User: An arginine on a loop of my target, a TIGR02391 family protein, meets both the framework and CDR3 of a nanobody binder.

Target: MVAFELFAIAHNLNAELSTLGITSKEAENDSSLYDHLIVNESLREKTRELYFDGHYTRVIEEAFKLIDNLVKEKASIAPSSSLTGSKLMQMAFSRERPLLRLNQGSSASEADEQLGYMQLFAGCMTGVRNPRAHDANWKDSKMQALQLLVFAEHLIEKVEMAQINEL

Starting nanobody: QVQLVESGGGLVQAGGSLRLSCTASGYTFNFDDMAWYRQAPGKERELVAAIFTDGRTKYADSVKGRFTISRDNTKNTVSLQMDSLKPEDTAVYYCNAIIFDTERLTEEEFWGQGTQVTVSS

In silico complex, binder last:
């Protein structure tokens, strides 16, 4: 009698779960895109759980806060420094007196790269990070988060490859 | 029109000291980065010391421990204290400043005329 009741309960519960559409396969399919495209360990540590939990605006904000912190760290600027965001990026990647050099500065194309990436870093703080940090109602899709995470990984690679500009 | 004006250069014996000063004339600006450069005859202009927006400093290896850069933002002044001077420090010293334009994402750079420092042996 008890065994029949336990089987009946288990069967009904399994059927109810199936009708609610609760499966792990949909989560596994989504994981292959993120895990395929986002390979930087620091970025994964900050964003993977948030991404799979569906917190897309927070994912993007955290990715670009990580970039701000990595630039501070590599340029030896204290984490407590009030220097952050667009001004930080302009000082760090300055064309004239950089703290972080993206190339040797030996050609017009290399000068363009240094200036252009400074503008990309600074513009991302203003256009990507700040709206999401300051507007609690900002919403992003899964696809927007993945696109911006791929871009964030590219920018992180630039920071990691940069040379500290010693005098 | 912003002009940077250097003062404090001159002739000094080896082992001596000089203090260079640089002040913006006219309009008051909050410069972001300020620096001292020097150029000896027949040589390229080189960075000597910089003081950044956050107050941190960097020095050329040849002057570390002997030179000290400082700024006074209320007077918009940058100074270079030069101690234990060597004949190799003989050069024209130039004041430099940068303003970061956060709206245009550009830099605006300003230079002084230079002041001569001569260190005799």
């Amino acid at each position: 009698m008890v065994a029949f009741e336990l089987f009946a309960i288990a069967h009904n519960l399994n059927a109810e779960l199936s009708t609610l559409g609760i499966t792990s396969k949909e989560a596994e399919n989504d994981s292959s895109l993120y895990d395929h495209l986002i390979v930087n360990e620091s970025l994964r540590e900050k964003t993977r759980e948030l991404y799979f939990d569906g917190h897309y605006t927070r994912v993007i904000e955290e990715a670009f806060k990580l970039i701000d912190n990595l630039v501070k760290e590599k340029a030896s600027i204290a984490p407590s420094s009030s220097l952050t965001g667009s001004k930080l990026m302009q000082m760090a990647f300055s064309r004239e007196r950089p703290l972080l050099r993206l190339n040797q500065g030996s050609s017009a194309s290399e000068a363009d790269e240094q200036l252009g990436y400074m503008q990309l870093f600074a513009g991302c703080m203003t256009g990507v990070r700040n709206p999401r940090a300051h507007d609690a109602n900002w919403k992003d899709s899964k696809m927007q988060a993945l696109q911006l995470l791929v871009f964030a990984e590219h920018l992180i690679e630039k920071v990691e490859m940069a040379q500290i500009n010693e005098l | 029109q912003v002009q940077l004006v250097e003062s404090g250069g001159g002739l000094v014996q080896a082992g001596g000291s000089l203090r260079l000063s640089c002040t913006a004339s006219g309009y008051t600006f909050n410069f972001d980065d300020m620096a001292w450069y020097r150029q000896a005859p027949g040589k390229e202009r080189e960075l000597v010391a910089a003081i950044f927006t956050d107050g941190r400093t960097k020095y050329a290896d040849s002057v570390k421990g002997r030179f000290t850069i400082s700024r006074d933002n209320t007077k918009n002044t940058v100074s270079l204290q030069m101690d234990s001077l060597k004949p190799e420090d003989t050069a024209v010293y130039y004041c430099n400043a940068i303003i970061f334009d956060t709206e245009r994402l550009t830099e605006e750079e300003f230079w002084g005329q230079g002041t001569q420092v001569t260190v005799s042996s």

Expert: That is target Arg97, which hydrogen-bonds to binder Tyr37 and Asn96. Numbering runs sequentially along each chain, not by an antibody scheme. Every structure and outcome here is predicted, and none is measured.

User: Binder Tyr59, in CDR2, grazes target Leu167. Should I expect p.Tyr59Lys to boost binding?

Expert: No, expect no real change, so the starting design remains the current lead. Lysine also just brushes Leu167, suggesting a peripheral position. A new salt bridge between binder Asp33 and target Arg97 brings no evident benefit.

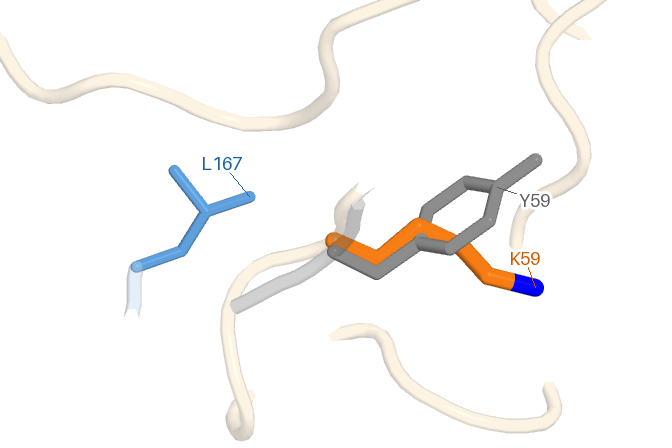
Mutation p.Tyr59Lys beside target Leu167, with the old side chain gray, the new one orange and target residues blue. The close-ups each come from a single predicted structure, whose polar contacts are dashed; the text follows the consensus of the predictions, so the two can differ.

User: Binder Asp32, in CDR1, forms a salt bridge with target Lys87, while CDR3's Phe100 rests against target Lys87, Gln90, Met91 and Ser94. If we introduce p.Asp32Gly and p.Phe100Gln, should we expect improvement?

Expert: No, expect a decline. Glycine makes no lasting contact, and glutamine reaches only Gln90, hydrogen-bonding to its backbone. Binder Asp101 and Thr106 lose their backbone hydrogen bonds to that residue. Either mutation could be responsible.

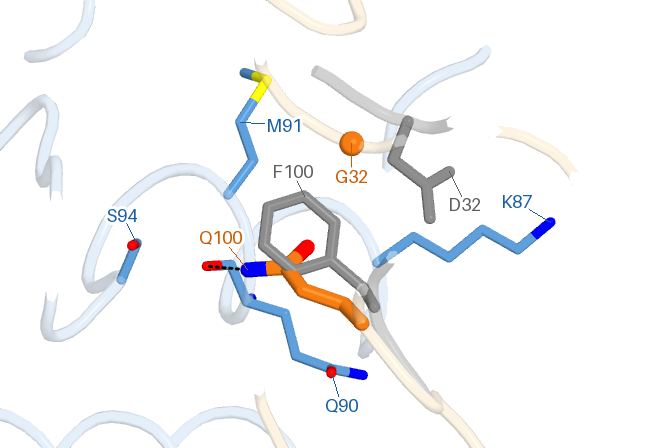
Mutations p.Asp32Gly and p.Phe100Gln with target Lys87, Gln90, Met91 and Ser94.

User: What happens to binding with p.Phe100Leu alone, on that same patch?

Expert: It likely goes down. Leucine keeps target Lys87, Gln90 and Met91 but misses Ser94, and binder Thr106 again loses its hydrogen bond. The broad aromatic ring probably fills this space better.

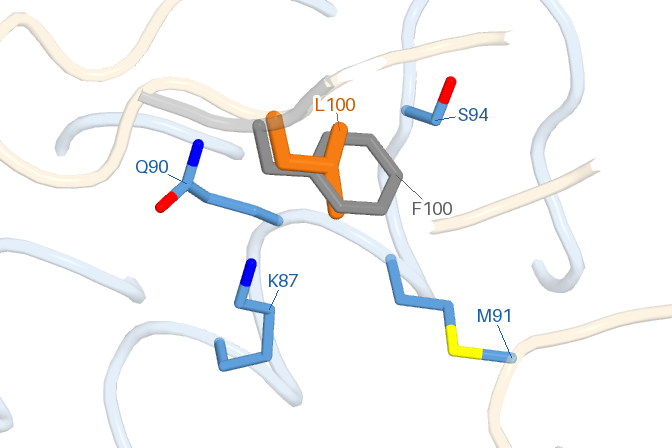
Mutation p.Phe100Leu with target Lys87, Gln90, Met91 and Ser94.

User: CDR2's Lys58 hydrogen-bonds to the backbone of target Asn165 and lies against Leu167. If we make p.Lys58Val, do we lose predicted affinity?

Expert: No, predicted affinity is kept, though the current lead stands. Valine loses the hydrogen bond and hardly reaches Leu167, so those contacts seem to contribute little.

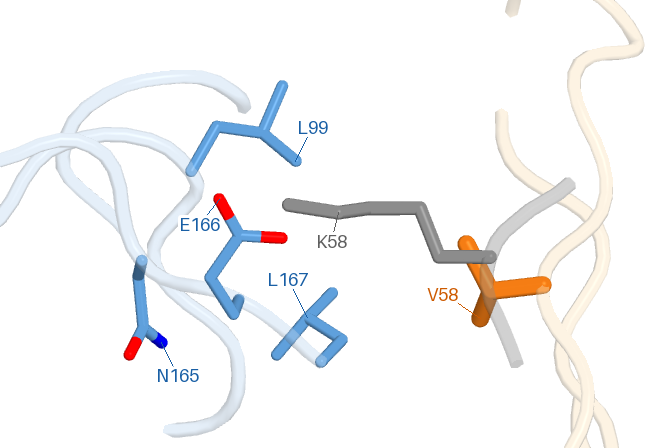
Mutation p.Lys58Val with target Leu99, Asn165, Glu166 and Leu167.

User: CDR3's Asn96 hydrogen-bonds to target Arg97. Should I expect p.Asn96Gln to boost binding?

Expert: No, expect about the same. Glutamine keeps that bond, and binder Ile98 gains contact with target Glu96. Either amide apparently serves, and asparagine stays.

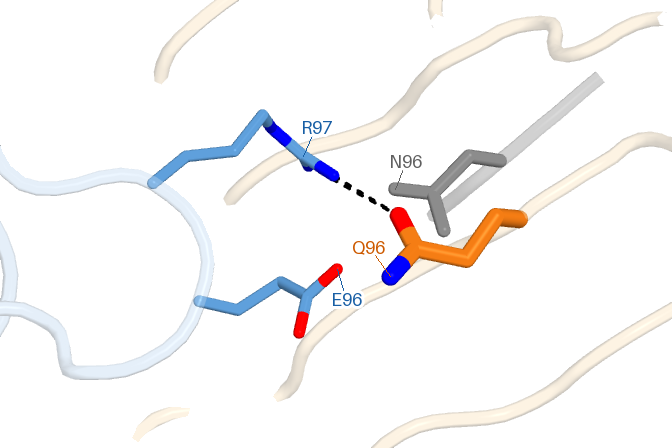
Mutation p.Asn96Gln with target Glu96 and Arg97.

User: CDR1's Ala35 skims target Arg97, and CDR2's Asp54 skims target Ile77, Ser81, Leu83 and Met91. If we introduce p.Ala35Gln and p.Asp54Tyr, should the binder improve?

Expert: No, expect a steep decline, with no reliable bound arrangement predicted. Both replacements are larger and may crowd the interface, but their effects cannot be separated.

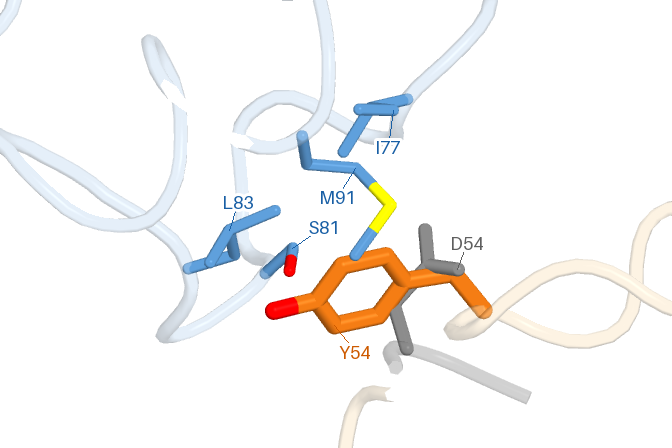
Mutation p.Asp54Tyr with target Ile77, Ser81, Leu83 and Met91.

User: CDR3's Ile98 leans on target Arg97. What happens to binding in the p.Ile98Pro design?

Expert: It likely drops sharply, and the nanobody cannot be placed with confidence. Proline restricts the backbone and removes its amide hydrogen, which may distort the base of CDR3.

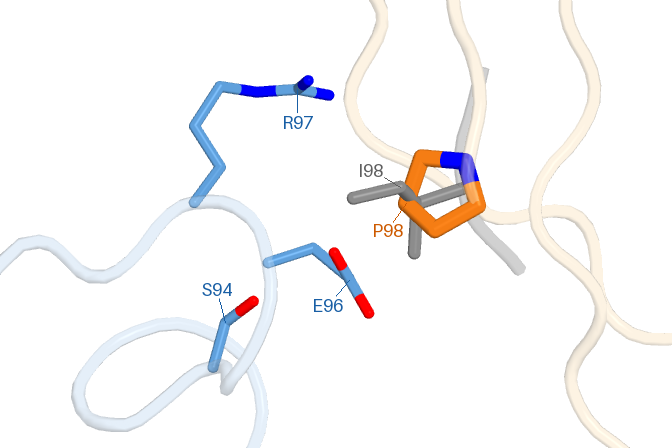
Mutation p.Ile98Pro overlaid on the current lead's pose, with target Ser94, Glu96 and Arg97.

User: CDR3's Glu107 hydrogen-bonds to target Ser94 and the backbone of Arg95 and Glu96, close to Glu96's negative charge. If we make p.Glu107Arg, do we lose predicted affinity?

Expert: Yes, predicted affinity falls a long way, and no dependable complex emerges. Reversing the charge might seem to relieve repulsion, but a carboxylate can accept hydrogen bonds from backbone amides, while arginine's side chain cannot. Those bonds probably matter more.

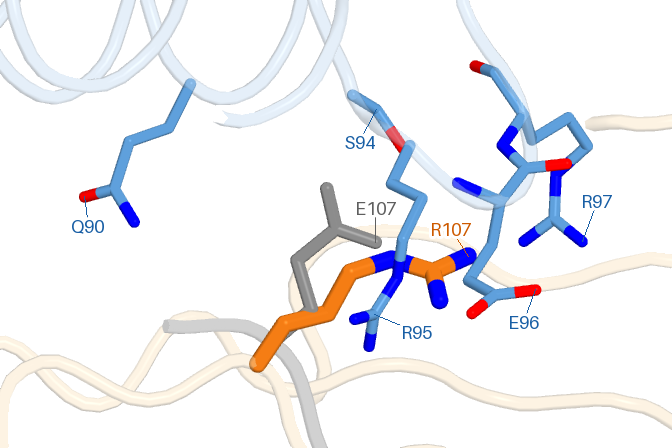
Mutation p.Glu107Arg overlaid on the current lead's pose, with target Ser94, Arg95 and Glu96.

User: CDR2's Thr53 lightly touches target Leu83 and Met91. Should I expect p.Thr53Arg to boost binding?

Expert: No, expect a decline. Arginine settles against Met91, but despite other new contacts, binder Asp32 and Phe100 lose their hold on target Lys87, salt bridge included. The added positive charge may push that lysine away.

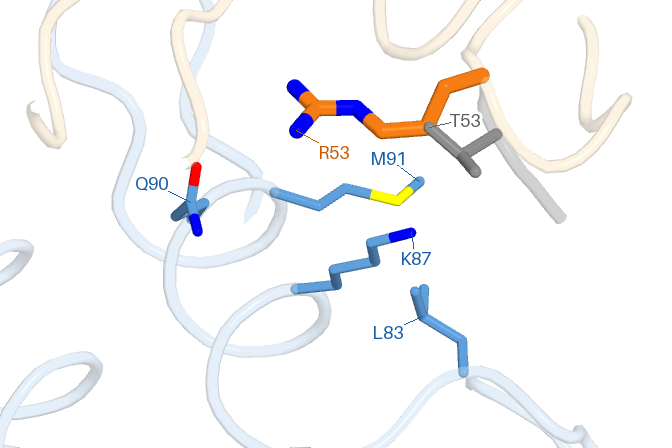
Mutation p.Thr53Arg with target Leu83, Lys87, Gln90 and Met91.

User: CDR3's Leu105 sits against target Gln119 and Ala122, its backbone hydrogen-bonding to Gln119. If we introduce p.Leu105Arg, should we expect improvement?

Expert: No, expect a large decline, with no trustworthy docking arrangement. This helix surface probably suits a compact hydrophobic group better than a long, charged one.

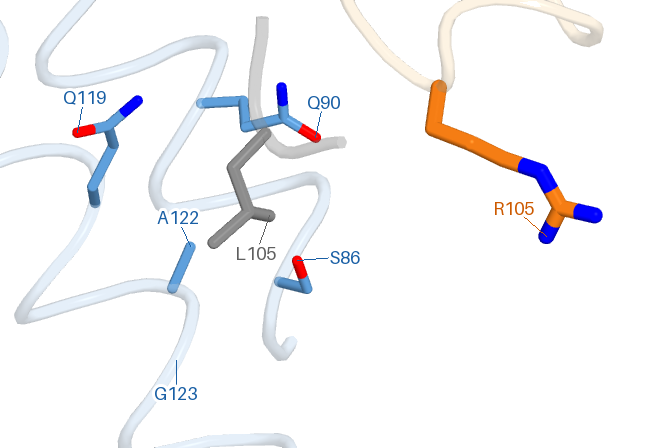
Mutation p.Leu105Arg overlaid on the current lead's pose, with target Gln90, Gln119 and Ala122.

User: Binder Lys58 contacts target Asn165 and Leu167, and binder Tyr59 grazes the latter. What happens to binding with p.Lys58Asn plus p.Tyr59Phe?

Expert: It likely goes down. Both remain beside Leu167, the Asn165 hydrogen bond disappears, and binder Asp33 gains a salt bridge with target Arg97. Valine loses the same bond without a predicted penalty, so the contacts leave this decline unexplained.

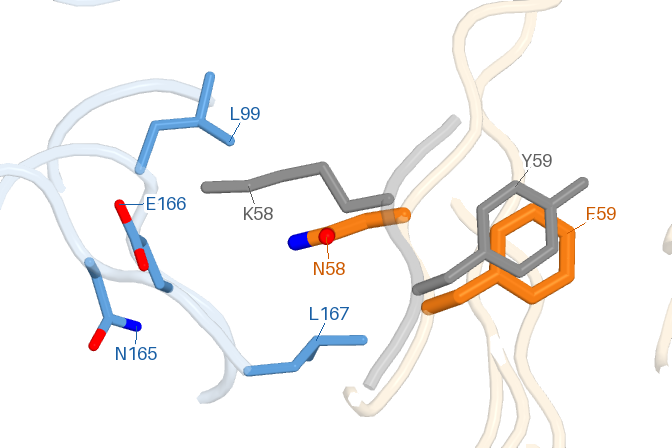
Mutations p.Lys58Asn and p.Tyr59Phe with target Leu99, Asn165, Glu166 and Leu167.

User: Binder Ile98 lies against target Arg97. If we make p.Ile98Glu, do we lose predicted affinity?

Expert: Yes, predicted affinity falls steeply, leaving the binding geometry uncertain. Glutamate could in principle pair with Arg97, but it probably sacrifices nonpolar packing and may be repelled by target Glu96.

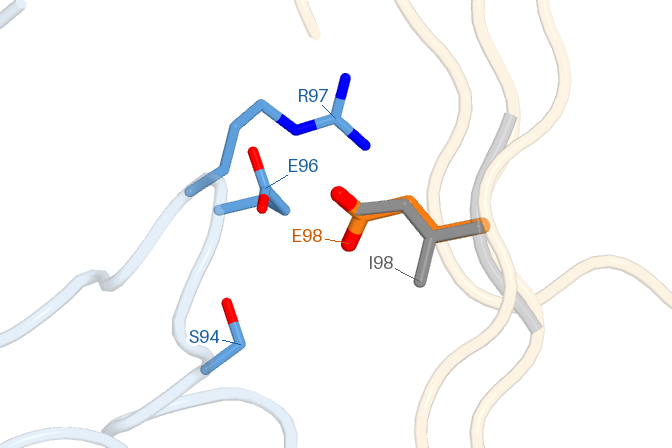
Mutation p.Ile98Glu with target Ser94, Glu96 and Arg97.

User: Binder Thr53 only just reaches target Leu83 and Met91. Should I expect p.Thr53Leu to boost binding?

Expert: Yes, a boost is likely, and this design becomes the current lead. Leucine nestles against target Leu83, Lys87 and Met91. Binder Phe100 gains a backbone hydrogen bond to Lys87, while binder Asp54 and Ile98 pick up target Met91 and Glu96, respectively. Unlike arginine, leucine seems to fill this greasy patch without disturbing the lysine.

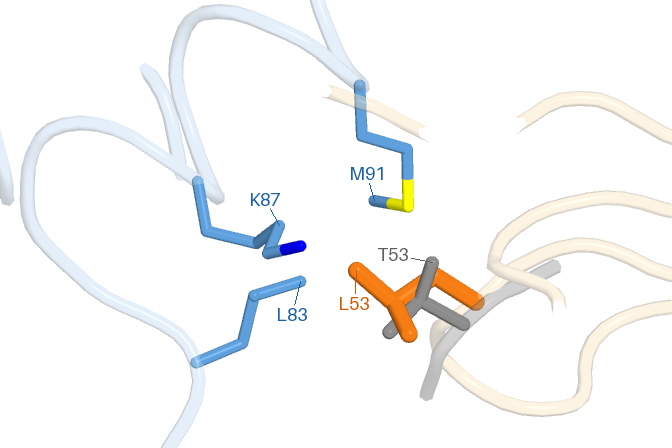
Mutation p.Thr53Leu with target Leu83, Lys87 and Met91.

User: Binder Ile98 now touches target Glu96 and Arg97. If we introduce p.Ile98Leu, should the binder improve?

Expert: Yes, improvement is expected, and the mutation joins p.Thr53Leu in the current lead. Leucine keeps both partners, and binder Glu107 gains packing against Glu96. Moving the branch point probably improves the fit while preserving nonpolar bulk.

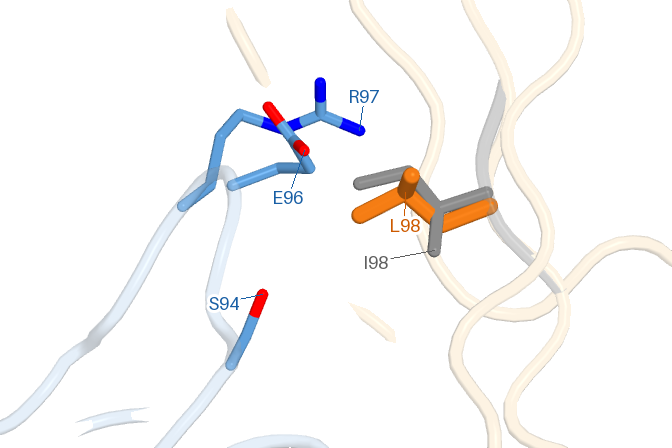
Mutation p.Ile98Leu with target Ser94, Glu96 and Arg97.

User: Binder Tyr59 still brushes target Leu167. What happens to binding in the p.Tyr59Asn design?

Expert: It likely stays put, and the current lead keeps tyrosine. Asparagine makes equally faint contact, again suggesting a position at the rim.

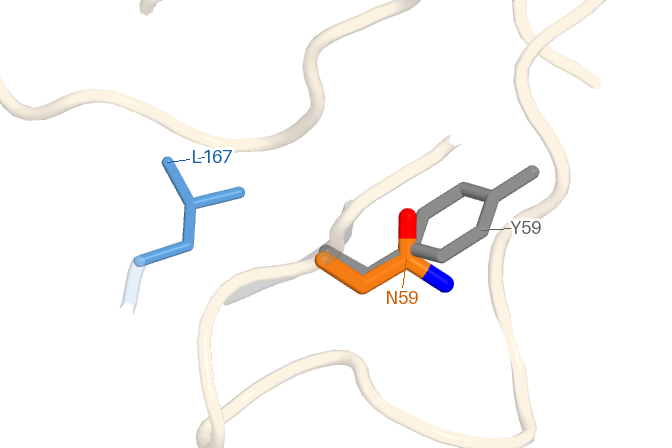
Mutation p.Tyr59Asn with target Leu167.

User: CDR1's Phe29 has no persistent target contact, while binder Leu105 touches target Ala122 and hydrogen-bonds to Gln119. If we make p.Phe29Gly and p.Leu105Ile, do we lose predicted affinity?

Expert: No, we gain predicted affinity, and both mutations enter the current lead. Isoleucine keeps the backbone hydrogen bond and spreads across target Met118, Gln119 and Ala122, while glycine stays unengaged. Broader hydrophobic packing is a plausible cause, but neither mutation can be credited alone.

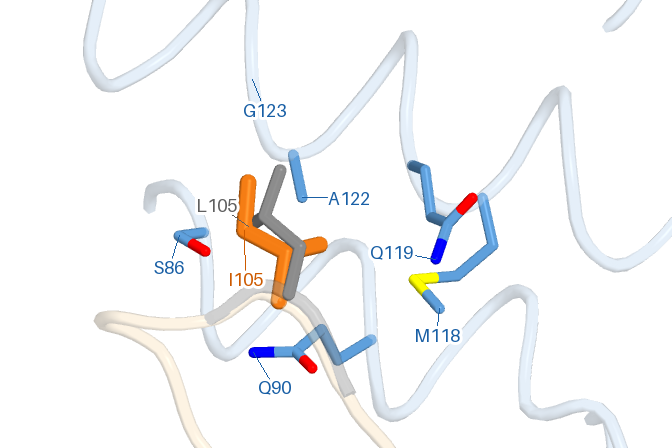
Mutation p.Leu105Ile with target Met118, Gln119 and Ala122.

User: CDR2's Arg56 hydrogen-bonds to the backbone of target Ala75 and rests on Leu99. Binder Phe100 covers target Lys87, Gln90, Met91 and Ser94. Should I expect p.Arg56Leu with p.Phe100Leu to boost binding?

Expert: No, expect a large decline. Binder Leu56 keeps Leu99 but loses Ala75, and binder Leu100 loses Ser94 and the backbone bond to Lys87. Binder Leu53 also loses its packing against Lys87 and Met91. Since p.Phe100Leu alone hurts the starting design, it probably contributes, while the share of p.Arg56Leu is unknown.

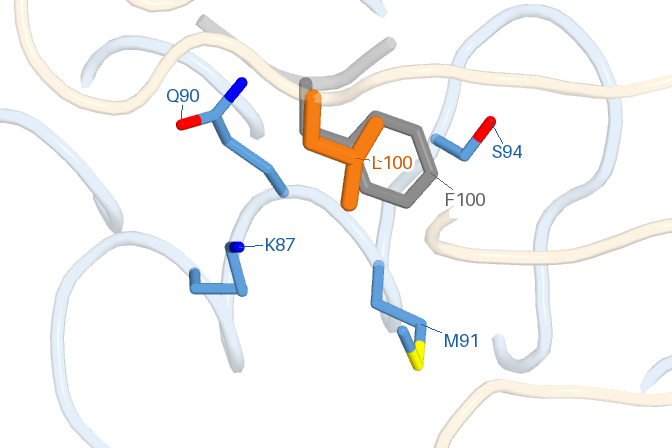
Mutation p.Phe100Leu with target Lys87, Gln90, Met91 and Ser94.

User: Which design comes out best overall?

Expert: The one carrying p.Phe29Gly, p.Thr53Leu, p.Ile98Leu and p.Leu105Ile. It is predicted to bind far better than the start, with a confidently modelled interface.

Its sequence is: QVQLVESGGGLVQAGGSLRLSCTASGYTGNFDDMAWYRQAPGKERELVAAIFLDGRTKYADSVKGRFTISRDNTKNTVSLQMDSLKPEDTAVYYCNALIFDTERITEEEFWGQGTQVTVSS

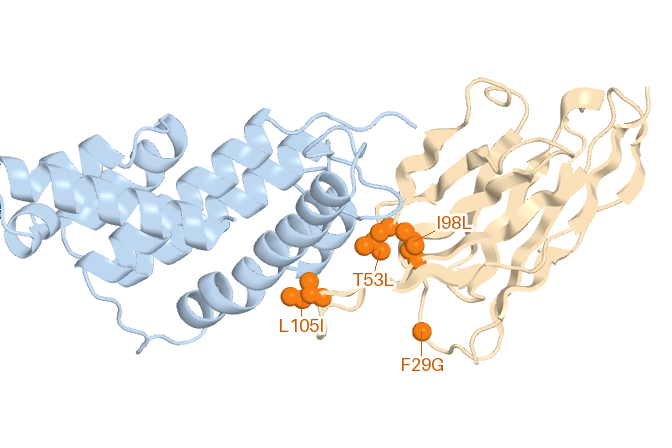
The whole final complex, with the target pale blue, the binder pale orange and side chains that differ from the start as orange spheres.

User: What does this target want from a binder?

Expert: The predictions favor well-fitted nonpolar side chains: leucine at binder position 53 against target Leu83, Lys87 and Met91, phenylalanine at 100 reaching from target Lys87 to Ser94, and leucine at 98 along target Glu96 and Arg97. Binder position 105 appears to suit a branched hydrophobic residue against the helix bearing target Ala122.

They also favor keeping binder Glu107 for its hydrogen bonds to the target loop. The best design retains binder Asp32 and Arg56 too, although their individual importance is unresolved. Either amide serves at binder position 96, and positions 58 and 59 tolerate the single mutations discussed, though not the asparagine and phenylalanine pair.

On the binder, the predictions argue against arginine at 53, 105 or 107, proline or glutamate at 98, losing the ring at 100, and enlarging 35 and 54 together. Above all, they discourage trading existing packing or hydrogen bonds for a charge that merely looks complementary.